# Lab notebook: redesigning a nanobody against a bacterial 2Fe-2S ferredoxin

Target, a bacterial 2Fe-2S ferredoxin (possibly one domain of a longer protein): MPQLIILPHEELCPEGVVIEVEKGISVCNALLANDIEIEHACEMSNACTTCHIYVREGFDSIAESDETEDDLLDKAWGLDPDSRLSCQAIVDNADLVIEIPKYTINQVSENH
Starting binder, a nanobody: EVQLVESGGGLVQAGGSLRLSCVASGIILEISVMAWYRQPPGNERDWVATIWRDGTQYADSVKGRFTVSRDNAKNTLYLQMNSLEPEDTATYYCWDMRRRIWGQGTLVTVSS

Here is the predicted structure of the unmutated complex.
Amino acid sequence: MPQLIILPHEELCPEGVVIEVEKGISVCNALLANDIEIEHACEMSNACTTCHIYVREGFDSIAESDETEDDLLDKAWGLDPDSRLSCQAIVDNADLVIEIPKYTINQVSENH
Amino acid sequence: EVQLVESGGGLVQAGGSLRLSCVASGIILEISVMAWYRQPPGNERDWVATIWRDGTQYADSVKGRFTVSRDNAKNTLYLQMNSLEPEDTATYYCWDMRRRIWGQGTLVTVSS
């Protein structure tokens, strides 16, 4: 069983957490199932950036992001080469080291 | 079996520097996710810094003053603490995230 190693996050998991998961669950669902309340404003529909994470180890073990995810990530706060949307990142055979961003862009204020 | 032994604590004046060590046995630090935590007297443990294979992360309160590193040949984790302040007074622990193992701790006292 692969492990998700969630790095310390001041608000969500101050001591970090290690979660044993089965292949096929999204990182977002694994976090929520373990009481780590990551934002997921679009309900995991691949339409927002609130479930943004960094995959610091194991990045290449998960299926590549599609064009929709890539377009959304371009708008995320703190984007870097390790960025994925946790709702689209499906656990495979490798352990993952996950960093939850300190901030998210809740959404661009549209007021229209 | 995994053991973590911290050392290097002591009494230091404000503005001073101190280097903590954490010698590990039973694991390979180079591929481990390790952290430093501290417990101020009468308070809960606070996260200080994390190190994984390719990166580091710091609590805002220590960023720019503390540096976590490791010596893979000696299987030893370090915490370099500069510009120490009285609020840095605490027992410092190293932490193996995967195995959830704490060291015994080393006391740092910063006097004004």

The site combines strand residues Gln3, Ile5, Ile6, Val17, Val18, Glu57 and Val97 with loop residues Leu7, Pro8, Pro14, Glu15 and Gly16. It is a largely nonpolar patch with acidic groups around it, including nearby Asp95. Binder residues are numbered sequentially along the chain, not by an antibody scheme. All structures and outcomes here are computed, not measured: each design is modelled and judged at its binding interface, and whether any of them really binds is unknown. The starting design is the first incumbent, and each design carries its swaps on the incumbent of the moment.

Design 1. The swaps are Gln57Met in CDR2 and Met97Trp in CDR3. In the incumbent, Gln57 only grazes the target's Leu7, Pro8 and Glu99, while Met97 sits against Ile5 and Gly16. The pair is predicted to be deleterious, and the starting design stays the incumbent. The new pose is too uncertain to show contacts; tryptophan's extra bulk at 97 may be hard to fit.

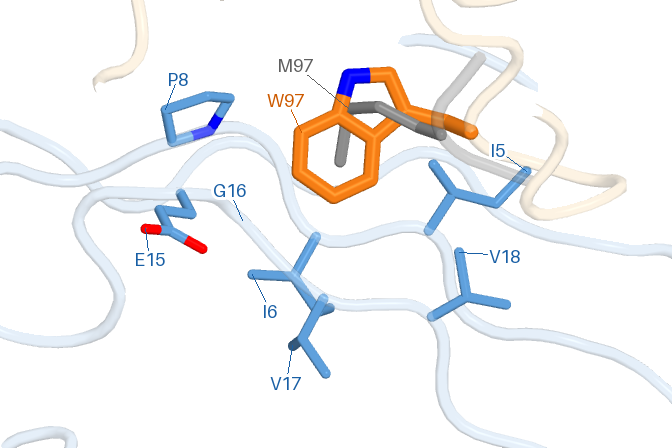
Met97Trp near target residues Ile5, Pro8, Glu15, Gly16 and Val18, with the old side chain gray, the new one orange and the target blue. The close-ups each come from a single predicted structure, whose polar contacts are dashed; the discussion ignores those that don't recur across predictions.

Design 2. Both swaps are in CDR2: Trp52Met and Gln57Leu. Trp52 covers the target's Leu7, Arg56 and Glu57; Gln57 makes its slight contacts with Leu7, Pro8 and Glu99. The modelled interface deteriorates, so the incumbent is unchanged. No new contacts can be read with confidence. One plausible cost is the loss of tryptophan's broad aromatic surface.

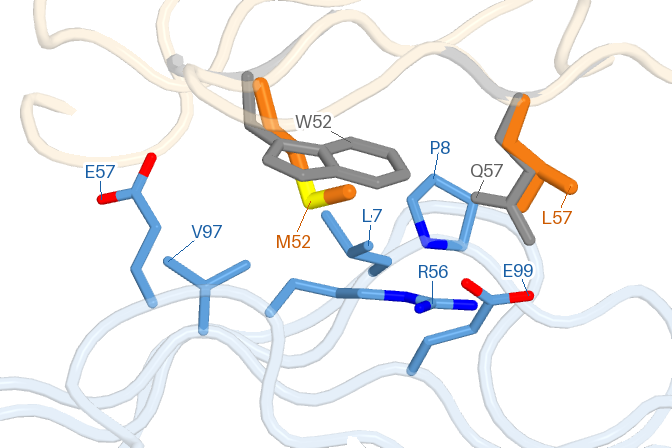
Trp52Met and Gln57Leu, laid onto the earlier design's pose, near target residues Leu7, Pro8, Arg56, Glu57 and Glu99.

Design 3. Val33Tyr in CDR1 joins Trp52Arg in CDR2. Val33 rests on the target's Ile5, and Trp52 again covers Leu7, Arg56 and Glu57. This design ranks lower than the starting design, which remains the incumbent. The model does not settle on a reliable arrangement for either new side chain. Arginine is charged where tryptophan was largely nonpolar, which probably suits Leu7 less well.

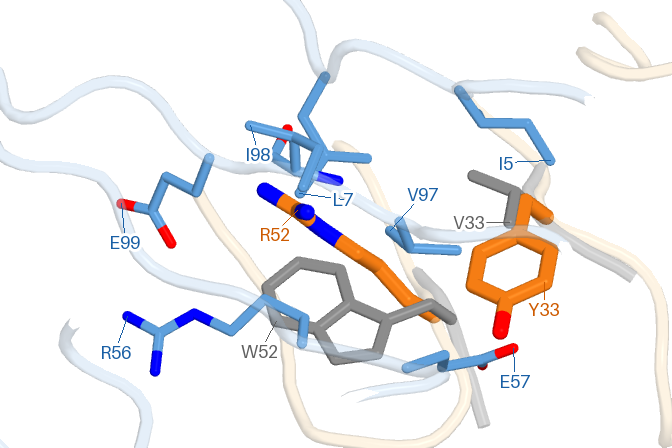
Val33Tyr and Trp52Arg, laid onto the earlier design's pose, near target residues Ile5, Leu7, Arg56 and Glu57.

Design 4. The swaps are Gln57Tyr in CDR2 and Arg100Lys in CDR3. Gln57 has only light contact with the target, and Arg100 has no steady contact at all. The modelled interface improves, and this design becomes the incumbent. Tyr57 now lies against Leu7 and Pro8, whereas Lys100 still has no steady contact. Elsewhere, Trp47 gains Pro14 and Glu15, Tyr37 trades its hydrogen bond to the Glu15 backbone for one to the side chain, and Arg53 loses its backbone hydrogen bond to Glu57. An aromatic ring probably suits the Leu7 and Pro8 surface better than glutamine's polar chain.

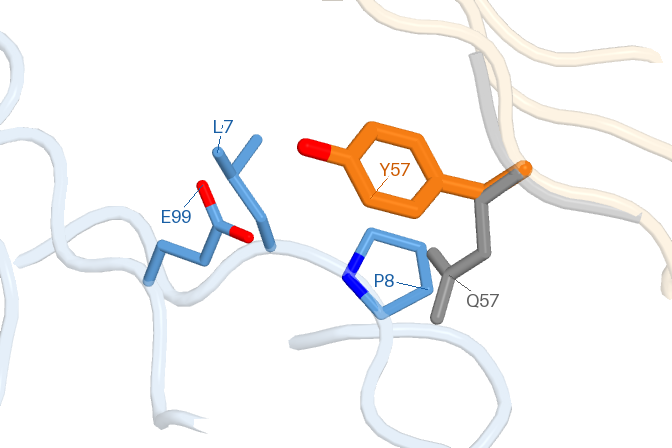
Gln57Tyr, with the old binder laid onto the new pose, near target residues Leu7, Pro8 and Glu99.

Design 5. Val33Phe in CDR1 is paired with Arg98Gln in CDR3. Val33 touches Ile5; Arg98 also rests on Ile5 and forms a salt bridge with the target's Glu57. The pair is predicted to be strongly deleterious, leaving Design 4 as the incumbent. The new contacts cannot be trusted. Glutamine cannot replace the salt bridge, which may account for part of the drop.

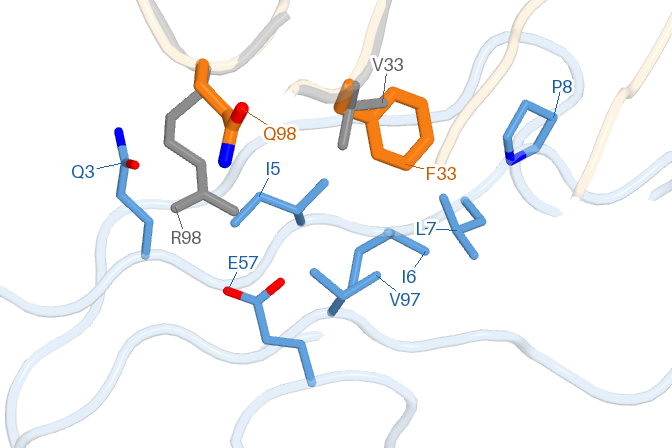
Val33Phe and Arg98Gln, laid onto the earlier design's pose, near target residues Gln3, Ile5, Pro8 and Glu57.

Design 6. Val33Phe is made again, this time with Trp95Lys in CDR3. Val33 touches only Ile5, and Trp95 has no steady contact with the target. The design ranks higher than Design 4 and replaces it as the incumbent. Phe33 reaches Ile5, Pro8, Gly16 and Val18, while Lys95 still touches nothing steadily. The Thr50 side chain gains a hydrogen bond to the Glu15 backbone, and Arg98 gains one to Gln3. In exchange, Trp47 leaves Pro8, and Met97 leaves Gly16 and Val18. The larger aromatic side chain plausibly covers more of the nonpolar patch, though the share owed to Lys95 is unknown.

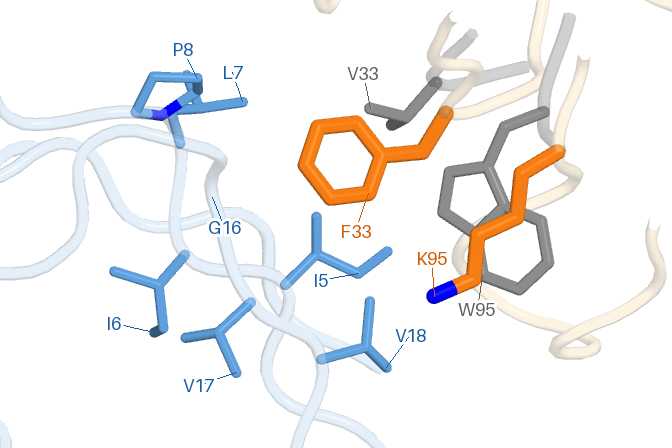
Val33Phe and Trp95Lys near target residues Ile5, Pro8, Gly16 and Val18.

Design 7. The swaps are Phe33Ile in CDR1 and Arg98Glu in CDR3. Phe33 covers Ile5, Pro8, Gly16 and Val18. Arg98 rests on Ile5, hydrogen-bonds to Gln3 through both backbone and side chain, and pairs with Asp95 in a salt bridge. The modelled interface deteriorates sharply, so Design 6 stays the incumbent. Its replacement pose is unreliable. Glutamate brings a negative charge towards the target's acidic Asp95, a likely source of repulsion.

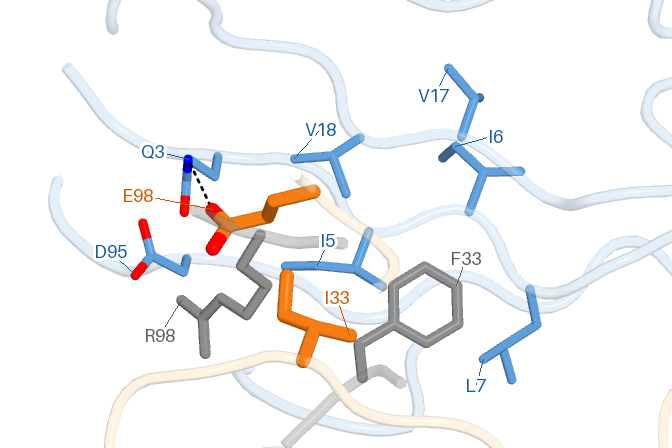
Phe33Ile and Arg98Glu near target residues Gln3, Ile5, Val18 and Asp95.

Design 8. Phe33Ser in CDR1 comes with Thr50Arg in CDR2. Phe33 holds its four nonpolar contacts; Thr50 touches Pro8, and its side chain hydrogen-bonds to the Glu15 backbone. This design ranks far lower, and the incumbent is kept. Neither new residue has a contact that can be read confidently. Serine is small and polar, so it probably leaves much of Phe33's nonpolar surface unfilled.

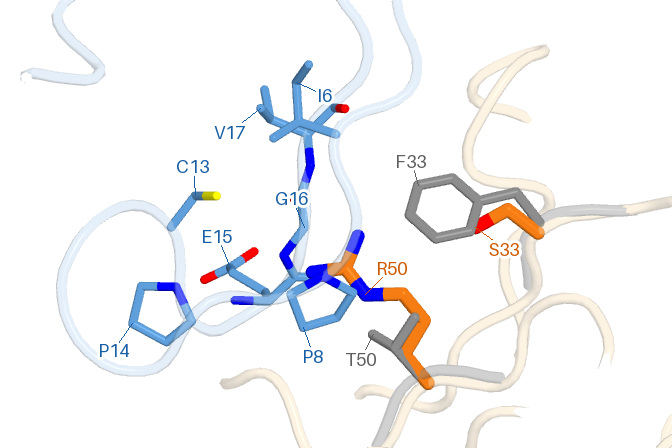
Phe33Ser and Thr50Arg, laid onto the earlier design's pose, near target residues Pro8, Pro14, Glu15 and Gly16.

Design 9. Two CDR2 positions change: Thr50Asn and Tyr57Asn. Thr50 supplies the contact with Pro8 and the hydrogen bond to the Glu15 backbone, and Tyr57 lies on Pro8. The predicted effect is strongly deleterious; Design 6 remains the incumbent. The modelled pose is too unsure to say which contacts survive. Asparagine at 57 lacks the aromatic surface that tyrosine offers Pro8.

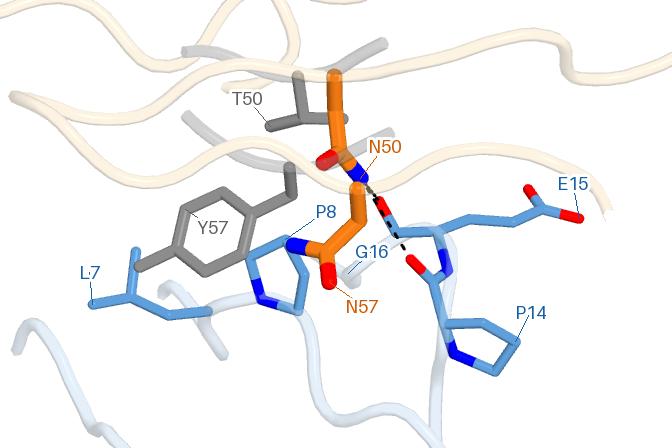
Thr50Asn and Tyr57Asn near target residues Leu7, Pro8, Pro14 and Glu15.

Design 10. Tyr57Asn returns, now beside Thr50Trp. The old residues are the same: Thr50 on Pro8 and the Glu15 backbone, Tyr57 on Pro8. Again the design falls far below the incumbent, which does not change. Its contacts are unresolved. Tryptophan is much larger than threonine and may crowd this spot, but the shared Tyr57Asn prevents a clean reading.

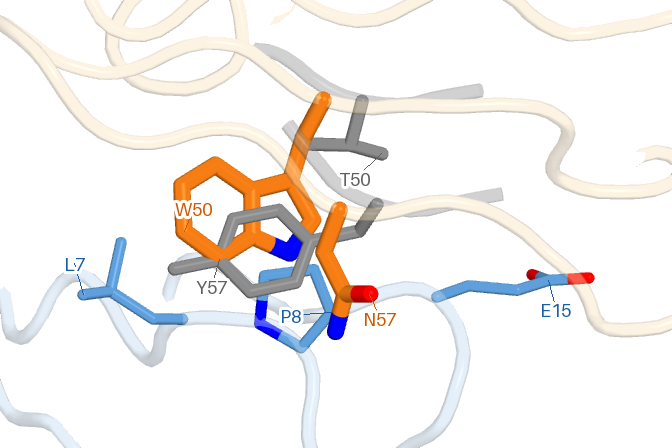
Thr50Trp and Tyr57Asn near target residues Leu7, Pro8 and Glu15.

Design 11. The swaps are Tyr57His in CDR2 and Arg98Asp in CDR3. Tyr57 lies on Pro8; Arg98 has its Ile5 contact, its Gln3 hydrogen bonds and its salt bridge with Asp95. Predicted quality drops heavily, and Design 6 is still the incumbent. No dependable new contacts emerge. As with glutamate in Design 7, an acidic residue at 98 would probably be repelled by Asp95.

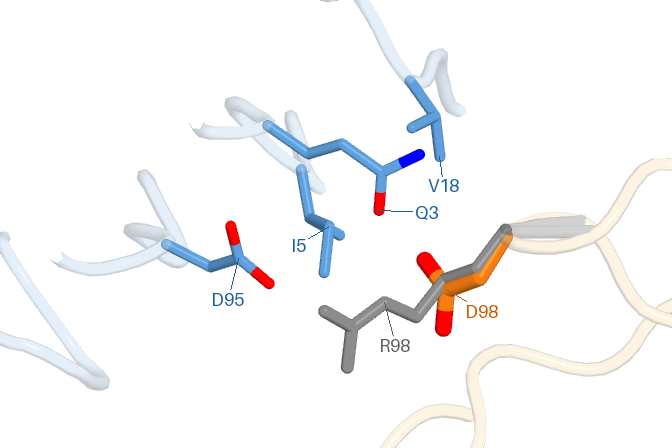
Arg98Asp, laid onto the earlier design's pose, near target residues Gln3, Ile5, Val18 and Asp95.

Design 12. Phe33Val restores the starting residue in CDR1, and Tyr57Ala changes CDR2. Phe33 spans Ile5, Pro8, Gly16 and Val18, while Tyr57 covers Pro8. The pair is predicted to be highly deleterious, so the incumbent holds. The new arrangement is not modelled confidently. Both replacements are smaller and lack an aromatic ring, which probably reduces nonpolar contact.

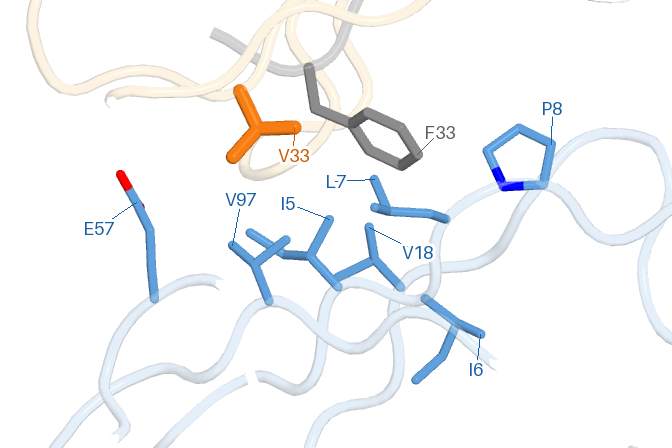
Phe33Val near target residues Ile5, Leu7, Pro8 and Val18.

Design 13. Gly55Ser in CDR2 is combined with Arg98Gln in CDR3. Gly55 has no steady target contact; Arg98 has the Ile5, Gln3 and Asp95 contacts described above. The modelled interface improves, making this the new incumbent. Gln98 keeps the backbone hydrogen bond to Gln3 and the contact with Ile5 but loses the salt bridge, and Ser55 still touches nothing steadily. The contacts do not explain the gain, nor why Arg98Gln accompanied a large loss in Design 5.

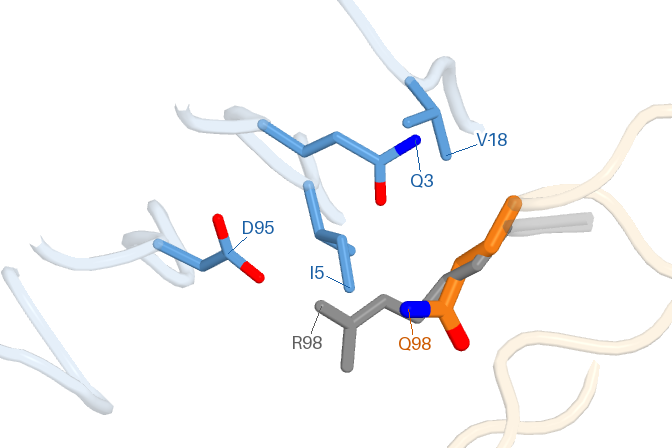
Arg98Gln near target residues Gln3, Ile5, Val18 and Asp95.

Design 14. The swaps are Phe33Tyr in CDR1 and Tyr57Asn in CDR2. In the new incumbent, Phe33 touches Ile5, Leu7, Pro8, Gly16 and Val18, and Tyr57 touches Pro8. This design ranks lower, so Design 13 stays. Tyr33 keeps most of those contacts, exchanges Leu7 for Ile6, and adds a side-chain hydrogen bond to the Ile6 backbone; Asn57 still meets Pro8. The contact list alone does not account for the decline, though asparagine offers Pro8 less nonpolar surface.

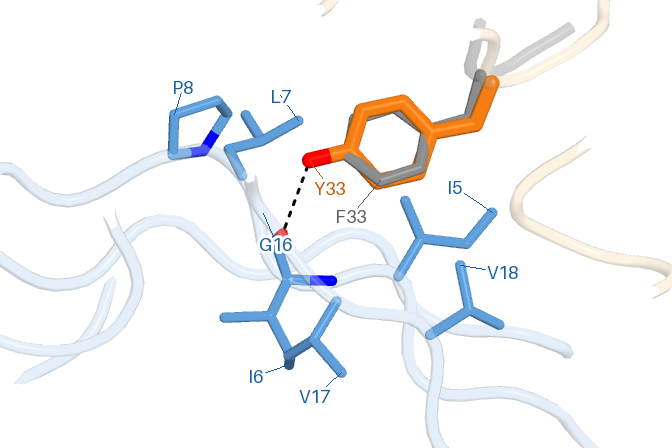
Phe33Tyr near target residues Ile5, Ile6, Pro8, Gly16 and Val18.

Design 15. Phe33Val is paired with Trp52Tyr in CDR2. Phe33 has its five contacts, and Trp52 covers the target's Leu7, Glu57 and Val97. The outcome is a large predicted loss, with no change of incumbent. The new side chains cannot be placed reliably. Each swap gives a smaller residue, so reduced nonpolar coverage is a reasonable inference.

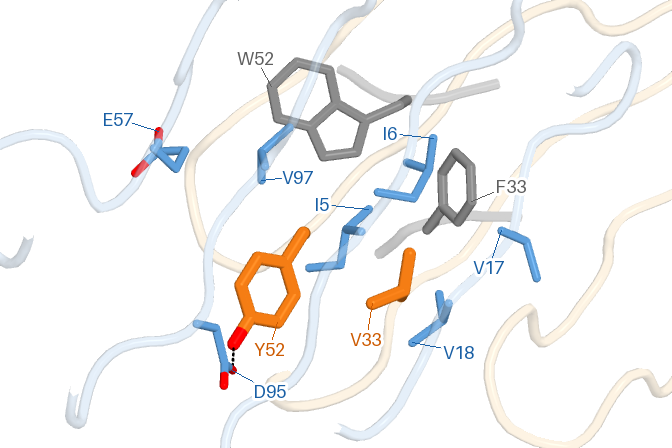
Phe33Val and Trp52Tyr near target residues Ile5, Val18, Glu57 and Val97.

Design 16. Phe33Pro in CDR1 accompanies Gln98Arg in CDR3, the latter restoring the starting residue. Phe33 has its broad nonpolar contact; Gln98 touches Ile5 and makes a backbone hydrogen bond to Gln3. The modelled interface deteriorates greatly, and Design 13 remains the incumbent. Pro33 retains only Ile5. Arg98 keeps both older contacts and adds salt bridges with Glu57 and Asp95, while Thr50 loses its hydrogen bond to the Glu15 backbone. The added charge pairing apparently does not make up for the contacts lost elsewhere.

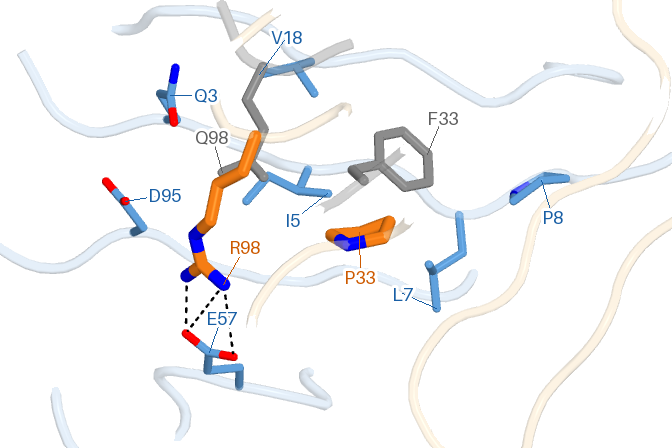
Phe33Pro and Gln98Arg near target residues Ile5, Pro8, Glu57 and Asp95.

Design 17. Gln98Arg is tried again, with Phe33Val. The incumbent's Phe33 and Gln98 contacts are as before. This pair also ranks far lower and is not carried forward. Val33 keeps only Ile5; Arg98 touches Ile5 and forms a salt bridge with Glu57, but its hydrogen bond to Gln3 is gone, as is Thr50's to the Glu15 backbone. Valine is probably too small to cover the patch that phenylalanine reaches.

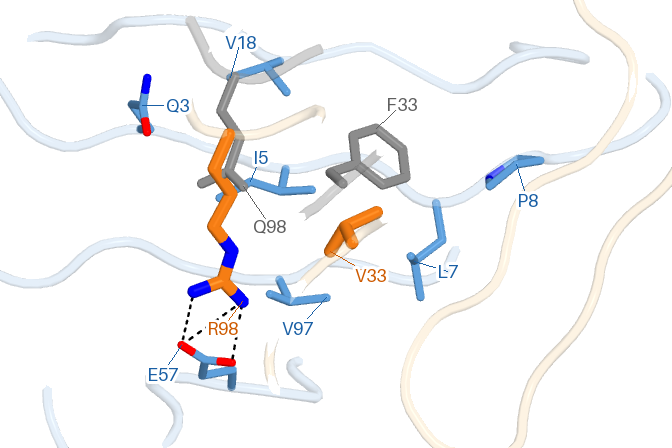
Phe33Val and Gln98Arg near target residues Gln3, Ile5, Pro8, Val18 and Glu57.

Design 18. Phe33Tyr in CDR1 is joined by Arg53Leu in CDR2. Phe33 has its five contacts, and Arg53 forms a salt bridge with Glu57. The combination is predicted to be severely deleterious, so the incumbent stands. Tyr33 loses Gly16 but gains the hydrogen bond to the Ile6 backbone; Leu53 makes only slight contact with Glu57. Uncharged leucine cannot form the salt bridge, a likely part of the loss.

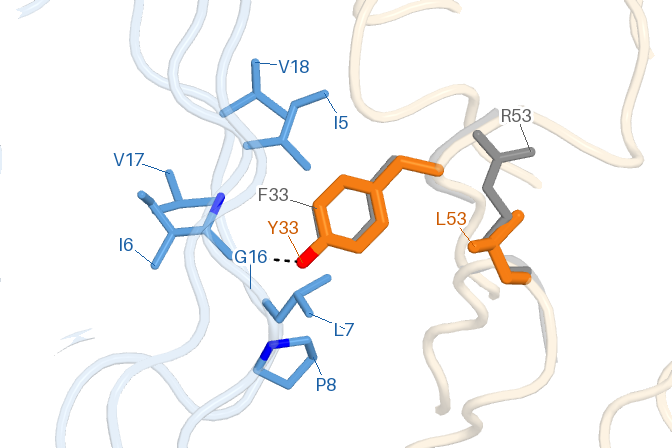
Phe33Tyr and Arg53Leu near target residues Ile5, Ile6, Pro8, Gly16 and Val18.

The overall best is Design 13, which carries Val33Phe, Gly55Ser, Gln57Tyr, Trp95Lys, Arg98Gln and Arg100Lys. It ranks far higher than the starting design, with moderate confidence in its predicted interface.

Final binder: EVQLVESGGGLVQAGGSLRLSCVASGIILEISFMAWYRQPPGNERDWVATIWRDSTYYADSVKGRFTVSRDNAKNTLYLQMNSLEPEDTATYYCKDMQRKIWGQGTLVTVSS

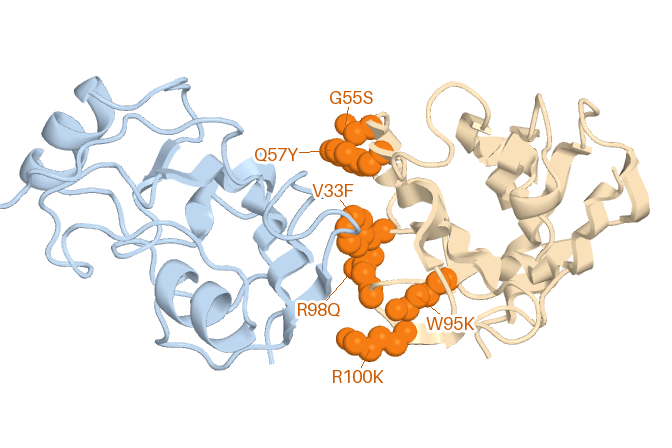
The whole final complex, with the target pale blue, the binder pale orange and the side chains that differ from the start shown as orange spheres.

What this target wants from a binder, as far as the predictions show, is nonpolar, largely aromatic cover over Ile5, Leu7, Pro8, Gly16 and Val18, with polar and charged contacts around it. They favor phenylalanine at 33: isoleucine, valine, serine, proline and tyrosine all rank lower there, though always alongside a second swap. Tyrosine is favored at 57 and tryptophan at 52, again from paired tests.

At 50, the small, polar threonine touches Pro8 and hydrogen-bonds to the Glu15 backbone; asparagine, arginine and tryptophan all accompany large losses. Arginine at 53 suits acidic Glu57. Position 98 tolerates arginine or neutral glutamine, depending on the surrounding design, but the predictions advise against acidic residues near Asp95. Framework residues Tyr37 and Trp47 contact the Glu15 region and are best kept, although no swap tests them.

The swaps at 55, 95 and 100 touch nothing steadily, so their value remains unresolved. Above all, the predictions caution against trading broad nonpolar contact at 33 for an extra salt bridge at 98.